The target is DNA polymerase subunit beta from Rhodoferax sp., possibly just one domain of it: MHTSLVSQLPDISALCEKYGAAHLELFGSATGAEFNPDSSDFDFLVELDTQIPGSRAKRWTELADALEQLLGRHVDLVNPCYIRNPYFLQAVNNSRTLIYDRQNTKAAG

The starting binder is an antibody Fv: VH: EVQLQQSGPELVKPGASVKMSCKASGYNFTRGLMNWVKQSHGKSLEWIGRILPGVGLEFYNQKFKGKATLTVDKSSRTAHMELRSLTSADSALYFCVRIGYNYDNIIEYWGQGTTVTVSS VL: DILLTQSPAILSVSPGERVSFSCRASQSVLKVLHWYQQRTNGSPRLVIKYASTLDSGIPSRFSGSGSGTDFTLSINSVESEDIADYYCQQVLGYPYTFGGGTKLEIK

The predicted pose of the binder on its target:
């Protein structure tokens, strides 16, 4: 995980709490030493908390927008439950890095 | 280019409140963070907190909870900080600081500071 | 809170000399540490980001090194414009904290 992204983890976690994400992982080129400044996107696997009332589609969209505003770069959110392509799934699994998990994080503020 | 113009000096009495402003120009106000920093006479720097202007989400250093309130007005591209129940310990120079992210990089700009003097 | 201790409080050097500033953290901050320059009556200015990366527009005589708890800012040939206070800051987690600063003077 790139050092500049590490400094943003507290704010990413706050957004996950605000929009009710249960789990967030980074995958793709932004996860390691292979990060390319010409890469256009941050890619996240997201699982929303199903116990929170309200529209999950709205929370999904709002979380994506907020992450883009914070990170200054286009953000793609992917639900891991809907990945059907086995080659894509393997590539995702080879690079995925935990960013936020509701069970492992006390409310930070 | 990017500019953060802070409001002028404040001379206030103990127990009063003060609200200062930080007007931003030259960048997308909803991107990145707005931080606030206190600099005391001994030149020590203390981080007060930050606000995400795009969503209005604040976080405070525990030391400043109840003392400081951070807000934004997106239509005027202005961040505000209110300090309440002022004492002589609040006399300091207060900076707004914009932090923007771009890839693996940060872009950081400091306002010129607002002096607050609390005297009886 | 992560405590940052800067030493010494004052560095006095002649023009052209090499100078080094020390910052020690009470716990590891990885490489998530910044260095700032503040001239008299000025606002702080980012010099080194993420321990070792030079900020845009900063002269190449400035460099940074370190990881974990021990960090160094260096100026390899001090110029008169470098007279300032220098601060380290960790941004690994909230609350962000600063060191107490080191004043650079020219003899």
């Amino acid at each position: 995980m790139h050092t500049s992204l590490v400094s943003q983890l507290p704010d990413i976690s706050a957004l996950c709490e605000k929009y009710g994400a249960a789990h967030l992982e980074l995958f793709g080129s932004a996860t390691g030493a292979e990060f390319n400044p010409d890469s256009s996107d941050f890619d996240f696997l997201v699982e929303l908390d199903t116990q929170i009332p309200g529209s999950r589609a709205k929370r999904w969209t709002e979380l994506a927008d907020a992450l883009e505003q914070l990170l200054g770069r286009h953000v793609d959110l992917v639900n891991p439950c809907y990945i059907r392509n086995p080659y894509f799934l393997q590539a995702v699994n080879n690079s995925r890095t935990l960013i936020y998990d509701r069970q492992n994080t006390k409310a930070a503020g | 280019e990017v500019q953060l113009q802070q409001s002028g000096p404040e001379l206030v009495k103990p127990g009063a409140s003060v609200k200062m402003s930080c007007k931003a120009s030259g960048y997308n106000f909803t991107r990145g963070l707005m931080n606030w920093v206190k600099q005391s006479h001994g030149k020590s720097l203390e981080w007060i907190g930050r606000i995400l202007p795009g969503v209005g989400l604040e976080f405070y250093n525990q030391k400043f909870k109840g003392k400081a309130t951070l807000t934004v007005d997106k239509s005027s591209r202005t961040a505000h900080m209110e300090l309440r129940s002022l004492t002589s310990a609040d006399s300091a120079l207060y900076f707004c600081v914009r932090i923007g992210y771009n890839y693996d990089n940060i872009i950081e700009y400091w306002g010129q500071g607002t002096t607050v003097t609390v005297s009886s | 809170d992560i405590l940052l201790t800067q030493s010494p409080a004052i560095l006095s050097v002649s023009p052209g000399e090499r100078v080094s500033f020390s910052c020690r953290a009470s716990q590891s901050v990885l490489k998530v540490l910044h260095w700032y320059q503040q001239r008299t009556n000025g606002s702080p200015r980012l010099v080194i980001k993420y321990a070792s990366t030079l900020d845009s527009g900063i002269p190449s005589r400035f460099s940074g090194s370190g990881s974990g708890t021990d960090f160094t800012l260096s100026i390899n040939s001090v110029e008169s414009e470098d007279i300032a206070d220098y601060y380290c800051q960790q941004v690994l987690g909230y609350p962000y904290t600063f060191g107490g600063g080191t004043k650079l003077e020219i003899k």

The site is largely helical. It takes in the target's N-terminal stretch from His2 to Tyr19, the helix end and loop from Gln69 to Arg73, and a patch around Phe35, Pro37 and Phe42. Heavy CDR3 reaches toward that patch, heavy CDR1 hydrogen-bonds to the Gln69 backbone, and heavy CDR2 covers Asp11, Ala14, Leu15 and Lys18. The light chain lies along target residues Thr3 to Asp11.

Binder residues are marked heavy or light and numbered sequentially along each chain; unmarked residues are the target's. Nothing here is measured in the lab: both the structures and the effects of mutations are computed.

## Mutant 1

Heavy Tyr101Asn is predicted to weaken binding greatly. The tyrosine, in CDR3, rests against target Gln8 and Leu70, and a small amide probably cannot cover that surface. The mutant has no reliable placement, so its own contacts are unknown.

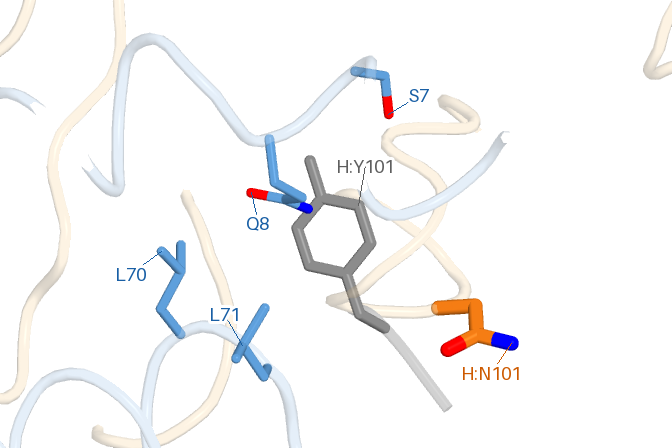
Heavy Tyr101Asn, with the old side chain gray, the new one orange, and target Ser7, Gln8, Leu70 and Leu71 blue. Here and below, any dashes link polar atoms that lie close in one sampled model; the text goes by what most predictions agree on, which may be fewer bonds.

## Mutant 2

Heavy Tyr103His with light Val32Pro/Gly93Asn seems to hurt predicted binding badly. In the starting design, heavy Tyr103 lies against Phe35, Pro37 and Arg73, light Val32 meets Ser7, and light Gly93 grazes Pro10. Proline might distort light CDR1, but the new complex is too uncertain to read, and no single mutation can be blamed.

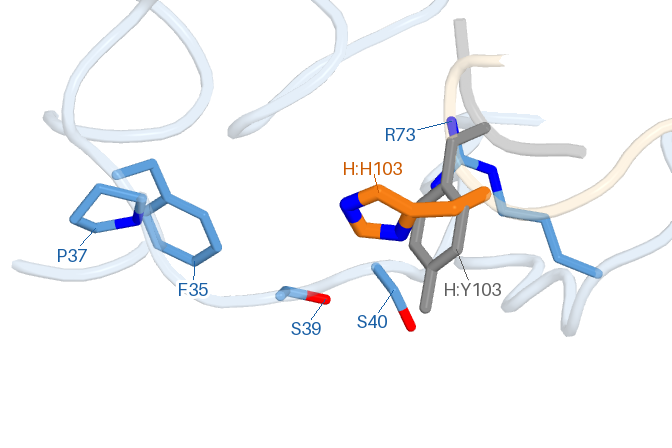
Heavy Tyr103His beside target Phe35, Pro37 and Arg73.

## Mutant 3

Carrying heavy Leu33Ala/Tyr103Gly and light Gly93Ser, the modelled complex appears far less stable than the starting one. Heavy 103 trades its ring packing for a backbone hydrogen bond to Ser4. Heavy 33 loses marginal contact with Asp11 and Leu70, as does light 93 with Pro10. New packing by heavy Leu52 and heavy Phe59 evidently does not compensate, though the three mutations cannot be separated.

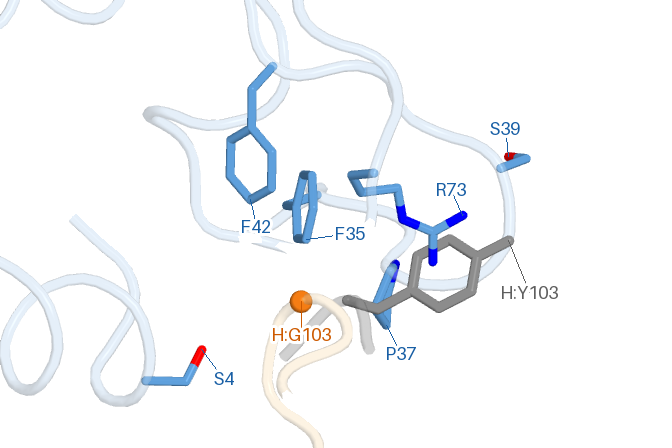
Heavy Tyr103Gly with target Ser4, Phe35, Pro37 and Arg73.

## Mutant 4

With heavy Asn102Ser, the binder is predicted to grip about the same. This CDR3 residue brushes Leu71 before, and Ser4 and Arg73 after. Neighbouring heavy Tyr103 leaves Arg73 for His2 and Ala30, apparently an even exchange. The mutation is not kept.

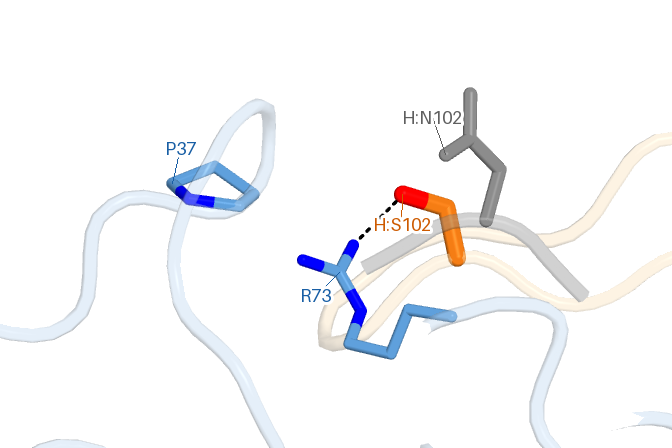
Heavy Asn102Ser near target Pro37 and Arg73.

## Mutant 5

Heavy Asp104Lys leaves predicted binding essentially unchanged. Lysine keeps the aspartate's packing against His2 but loses its hydrogen bond, while heavy Tyr103 shifts from Arg73 to His2. Tolerance of a charge reversal suggests that the carboxylate contributes little. The starting design stays.

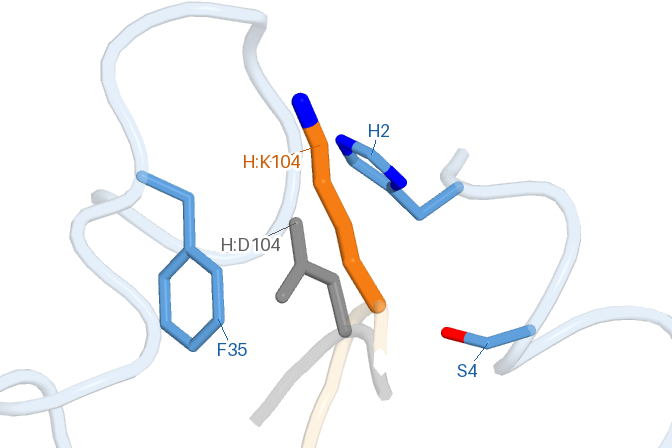
Heavy Asp104Lys with target His2, Ser4 and Phe35.

## Mutant 6

Light Tyr94His looks very damaging to computed binding. This CDR3 tyrosine lies over Pro10 and Asp11 and hydrogen-bonds to the latter. The shorter histidine may be unable to do both jobs, although the mutant cannot be placed well enough to check.

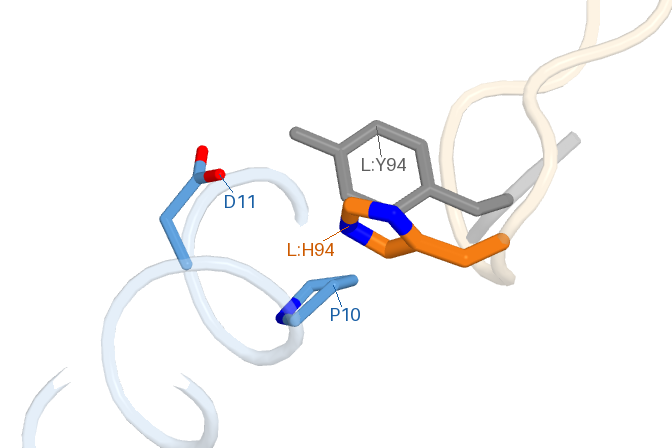
Light Tyr94His beside target Pro10 and Asp11.

## Mutant 7

Carrying heavy Gly54Ala/Tyr103Gly/Asp104Leu, the modelled complex appears more stable, and this becomes the best design so far. Where the aspartate reaches only His2, heavy Leu104 packs against His2, Leu5, Phe35 and Phe42, and its backbone hydrogen-bonds to Ser4. Heavy Gly103 gives up the ring's packing and only skims the surface. Heavy Ala54 firms up a faint contact with Gln69, which also gains a hydrogen bond from heavy Thr30.

My reading is that removing the tyrosine lets leucine reach a hydrophobic patch. The same glycine appears in mutant 3, so it is no guarantee of improvement, and the credit here belongs to the set.

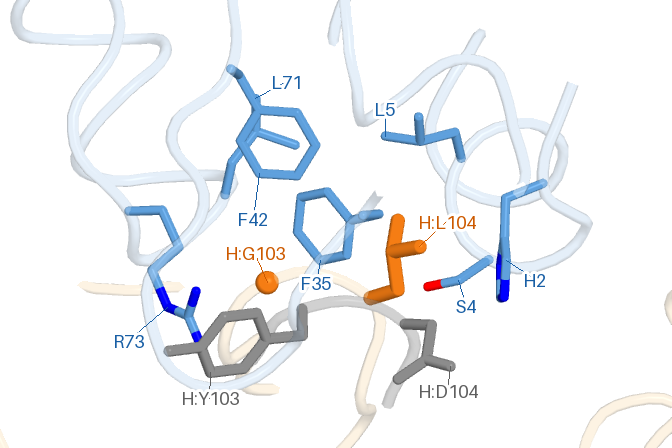
Heavy Tyr103Gly/Asp104Leu among target His2, Ser4, Leu5, Phe35 and Phe42.

## Mutant 8

With heavy Leu57Ile, the binder is expected to grip worse than the best design so far. This CDR2 residue keeps Ala14 and adds Lys18, while heavy Arg31 gains Gln69 and heavy Val55 gains Leu15. These contacts do not explain the loss, and leucine stays.

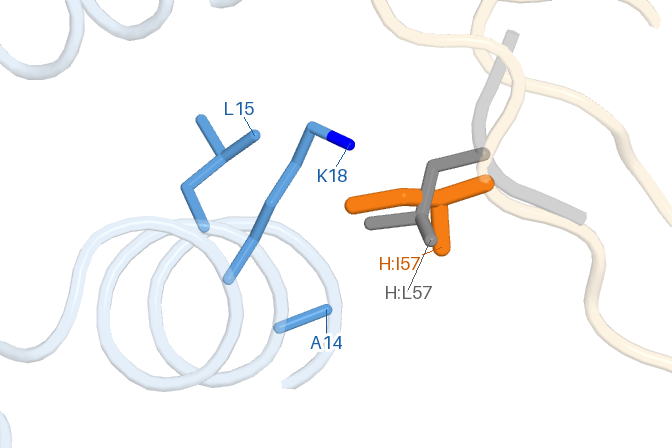
Heavy Leu57Ile with target Ala14, Leu15 and Lys18.

## Mutant 9

Heavy Pro53Leu strengthens predicted binding and is carried forward. Neither residue makes a lasting contact with the target. Elsewhere, light Tyr50 gains a hydrogen bond to Ser4 and heavy Leu104 loses Leu5. Removing proline may let heavy CDR2 settle differently, but the contacts offer no direct explanation.

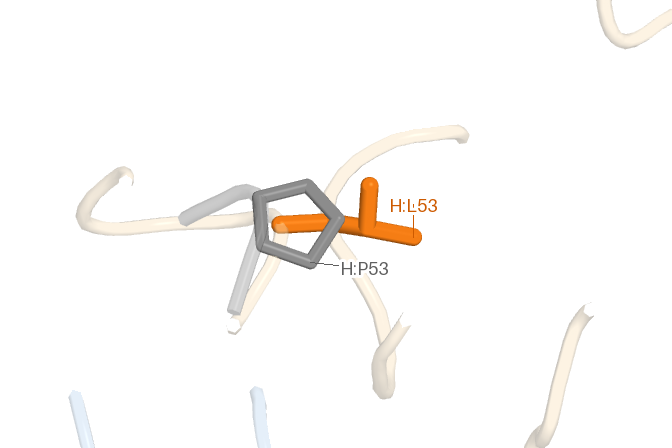
Heavy Pro53Leu, with no target residue near enough to draw.

## Mutant 10

The reversion heavy Leu104Asp seems to hurt predicted binding. Aspartate retains only His2, giving up Ser4, Phe35 and Phe42, and the light chain loses contacts with Thr3, Ser4 and Ser7. This isolates one mutation from mutant 7: in the present background leucine matters, probably because the phenylalanines suit a nonpolar neighbour better than a carboxylate.

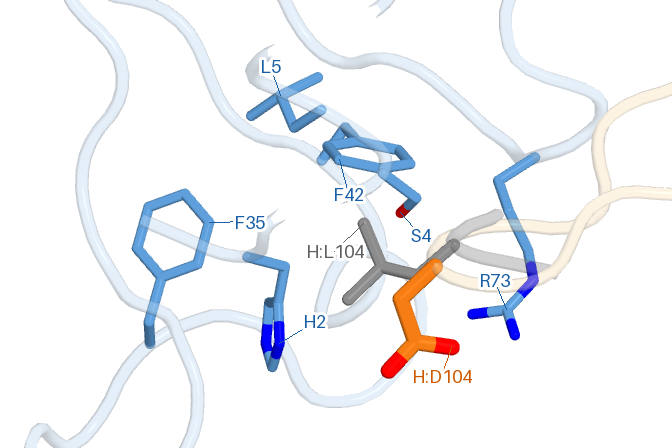
Heavy Leu104Asp with target His2, Ser4, Phe35 and Phe42.

## Mutant 11

Carrying heavy Gly56Glu/Leu57Ile and light Leu30Glu, the computed complex appears much less stable. Beforehand, heavy Leu57 covers Ala14 and Lys18, heavy Gly56 has no persistent contact, and light Leu30 just reaches Val6. No dependable arrangement emerges afterward. The isoleucine is unfavorable alone in mutant 8, and what the glutamates add is unresolved.

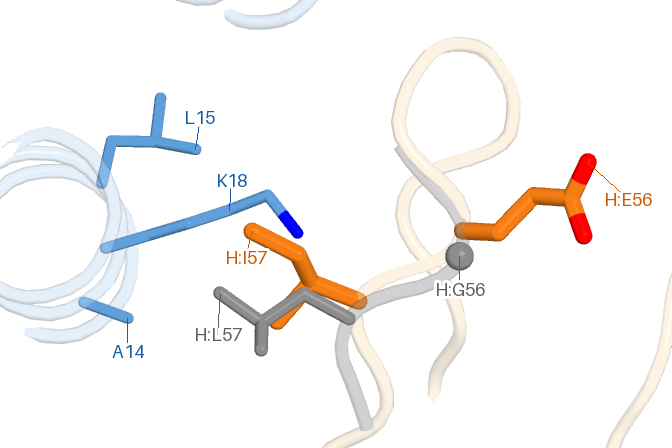
Heavy Gly56Glu/Leu57Ile near target Ala14, Leu15 and Lys18.

## Mutant 12

With heavy Tyr101Asn/Leu104Lys and light Leu30Val, the predicted grip is far worse. Heavy Asn101 hydrogen-bonds to Gln8 and keeps Leu71 but loses Leu70. Heavy Lys104 leaves the phenylalanines for Pro37 and a salt bridge with Asp38, and light 30 loses its slight contact with Val6. The new polar contacts seem a poor return for the lost packing, although individual effects are entangled.

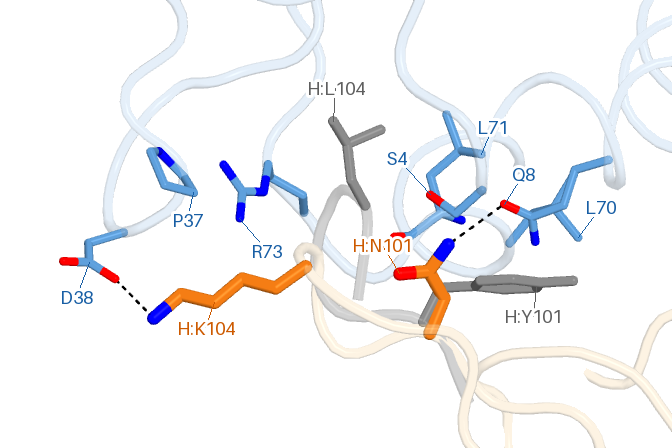
Heavy Tyr101Asn/Leu104Lys with target Gln8, Pro37, Asp38, Leu70 and Leu71.

## Mutant 13

Heavy Leu57Ile, now alongside heavy Leu53, again weakens predicted binding. Both isomers contact Ala14 and Lys18. Heavy Val55 and heavy Phe59 gain packing, but light Tyr50 loses its packing against Ser7 and light Tyr94 its hydrogen bond to Asp11. The repeated result suggests that branching close to the backbone fits poorly here.

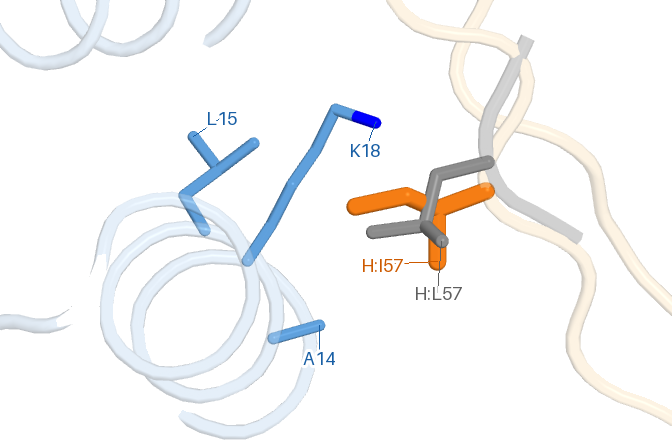
Heavy Leu57Ile beside target Ala14, Leu15 and Lys18.

## Mutant 14

Heavy Arg31Glu/Gly103Asp/Asn105Val seems to hurt modelled binding severely. In the best design so far, heavy Arg31 rests on Gly72, heavy Gly103 makes a backbone-to-backbone hydrogen bond with Leu71, and heavy Asn105 grazes Pro37 and Asp38. A side chain at heavy 103 could disturb that close approach, but with three mutations and no trustworthy structure, this is conjecture.

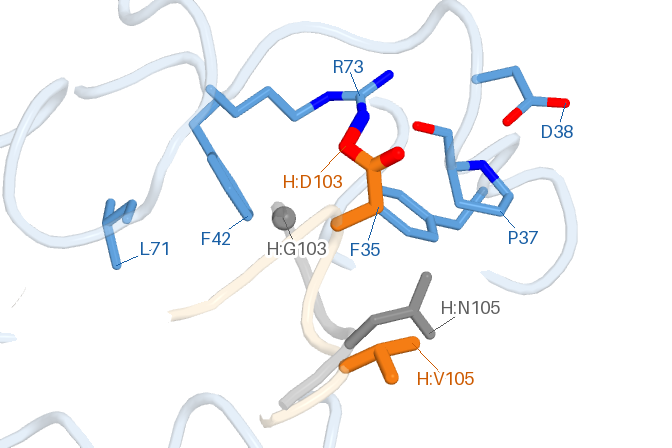
Heavy Gly103Asp/Asn105Val with target Pro37, Asp38, Leu71 and Arg73.

## Mutant 15

Carrying heavy Gly103Asn, the predicted complex appears less stable. Asparagine hydrogen-bonds to Arg73, but the backbone bond to Leu71 goes. Heavy Asn102 also loses Arg73, and heavy Tyr101 loses Leu70 and Leu71. Glycine probably lets the whole loop sit close against the helix end.

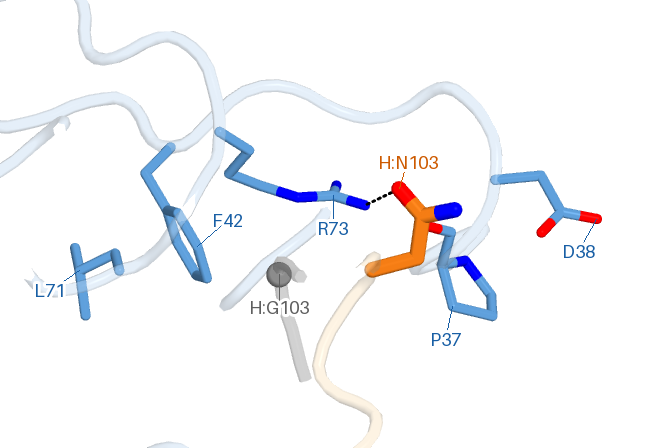
Heavy Gly103Asn near target Phe42, Leu71 and Arg73.

## Mutant 16

With heavy Asn28Ser, the binder is expected to hold on about equally well. The asparagine, in CDR1, only brushes Gln69, and serine makes no consistent contact, so the position looks peripheral. The mutation is not kept.

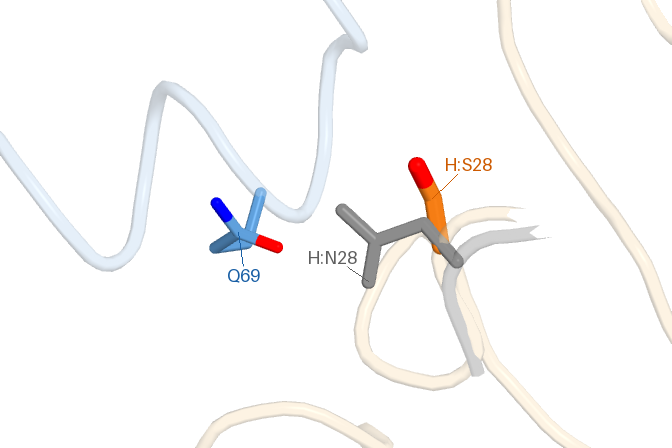
Heavy Asn28Ser with target Gln69.

## Mutant 17

Heavy Gly103Leu with light Tyr50Lys/Val91Gln sharply weakens predicted binding. Heavy Leu103 meets Pro37 instead of bonding to Leu71, and its neighbours lose the same contacts as in mutant 15. Light Lys50 scarcely reaches Ser4, whereas the tyrosine covers Thr3, Ser4 and Ser7 and hydrogen-bonds to both serines. Light 91 stays marginal at Ser7. Both chains lose contacts, so the blame cannot be apportioned.

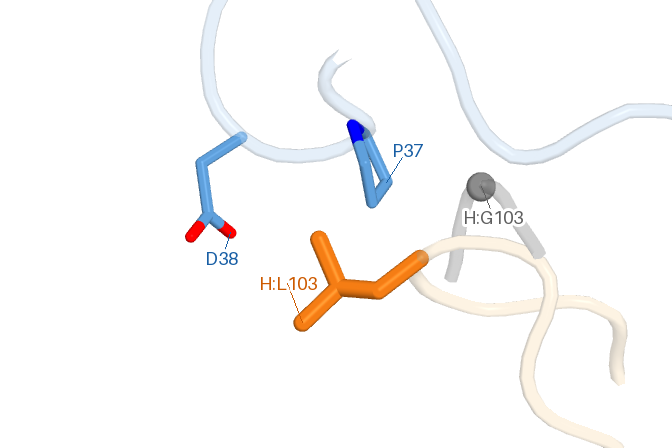
Heavy Gly103Leu near target Pro37 and Asp38, with the old binder overlaid on the new pose.

## The resulting design

The best design overall is mutant 9, which carries heavy Pro53Leu/Gly54Ala/Tyr103Gly/Asp104Leu and an unchanged light chain. Its interface is confidently modelled, and it is predicted to bind far better than the start.

Its sequence is: VH: EVQLQQSGPELVKPGASVKMSCKASGYNFTRGLMNWVKQSHGKSLEWIGRILLAVGLEFYNQKFKGKATLTVDKSSRTAHMELRSLTSADSALYFCVRIGYNGLNIIEYWGQGTTVTVSS VL: DILLTQSPAILSVSPGERVSFSCRASQSVLKVLHWYQQRTNGSPRLVIKYASTLDSGIPSRFSGSGSGTDFTLSINSVESEDIADYYCQQVLGYPYTFGGGTKLEIK

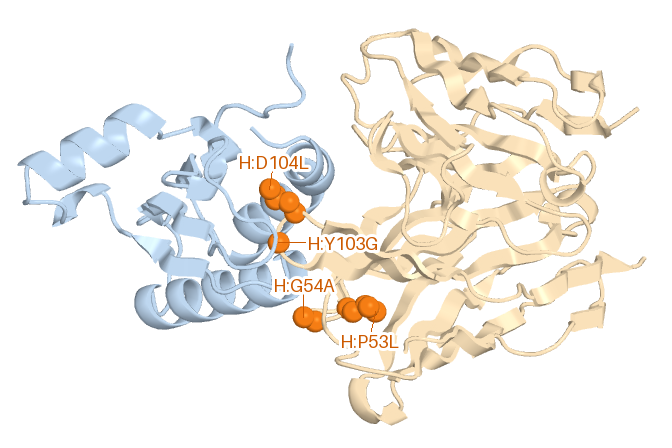
The whole final complex, with the target pale blue, the binder pale orange, and side chains that differ from the start as orange spheres.

## What this target wants

The predictions favor a close-fitting heavy CDR3: tyrosine at heavy 101 over Gln8, Leu70 and Leu71, glycine at heavy 103 against the Leu71 backbone, and, paired with that glycine, leucine at heavy 104 on Phe35 and Phe42. In heavy CDR2 they prefer leucine to proline at 53 and to isoleucine at 57. Heavy Ala54 packs against Gln69 but is never tested alone.

On the light chain, they favor tyrosine at 94 for Pro10 and Asp11, and probably tyrosine at 50 for Ser4 and Ser7. The heavy Arg50 salt bridge to Asp11 and the heavy Gly32 backbone bond to Gln69 appear in both the starting and final designs, though neither is probed.

The computed results argue against shrinking those tyrosines, putting a charge in place of heavy Leu104, or adding a side chain at heavy 103 beside that leucine. A new hydrogen bond or salt bridge is not expected to pay if it costs hydrophobic packing.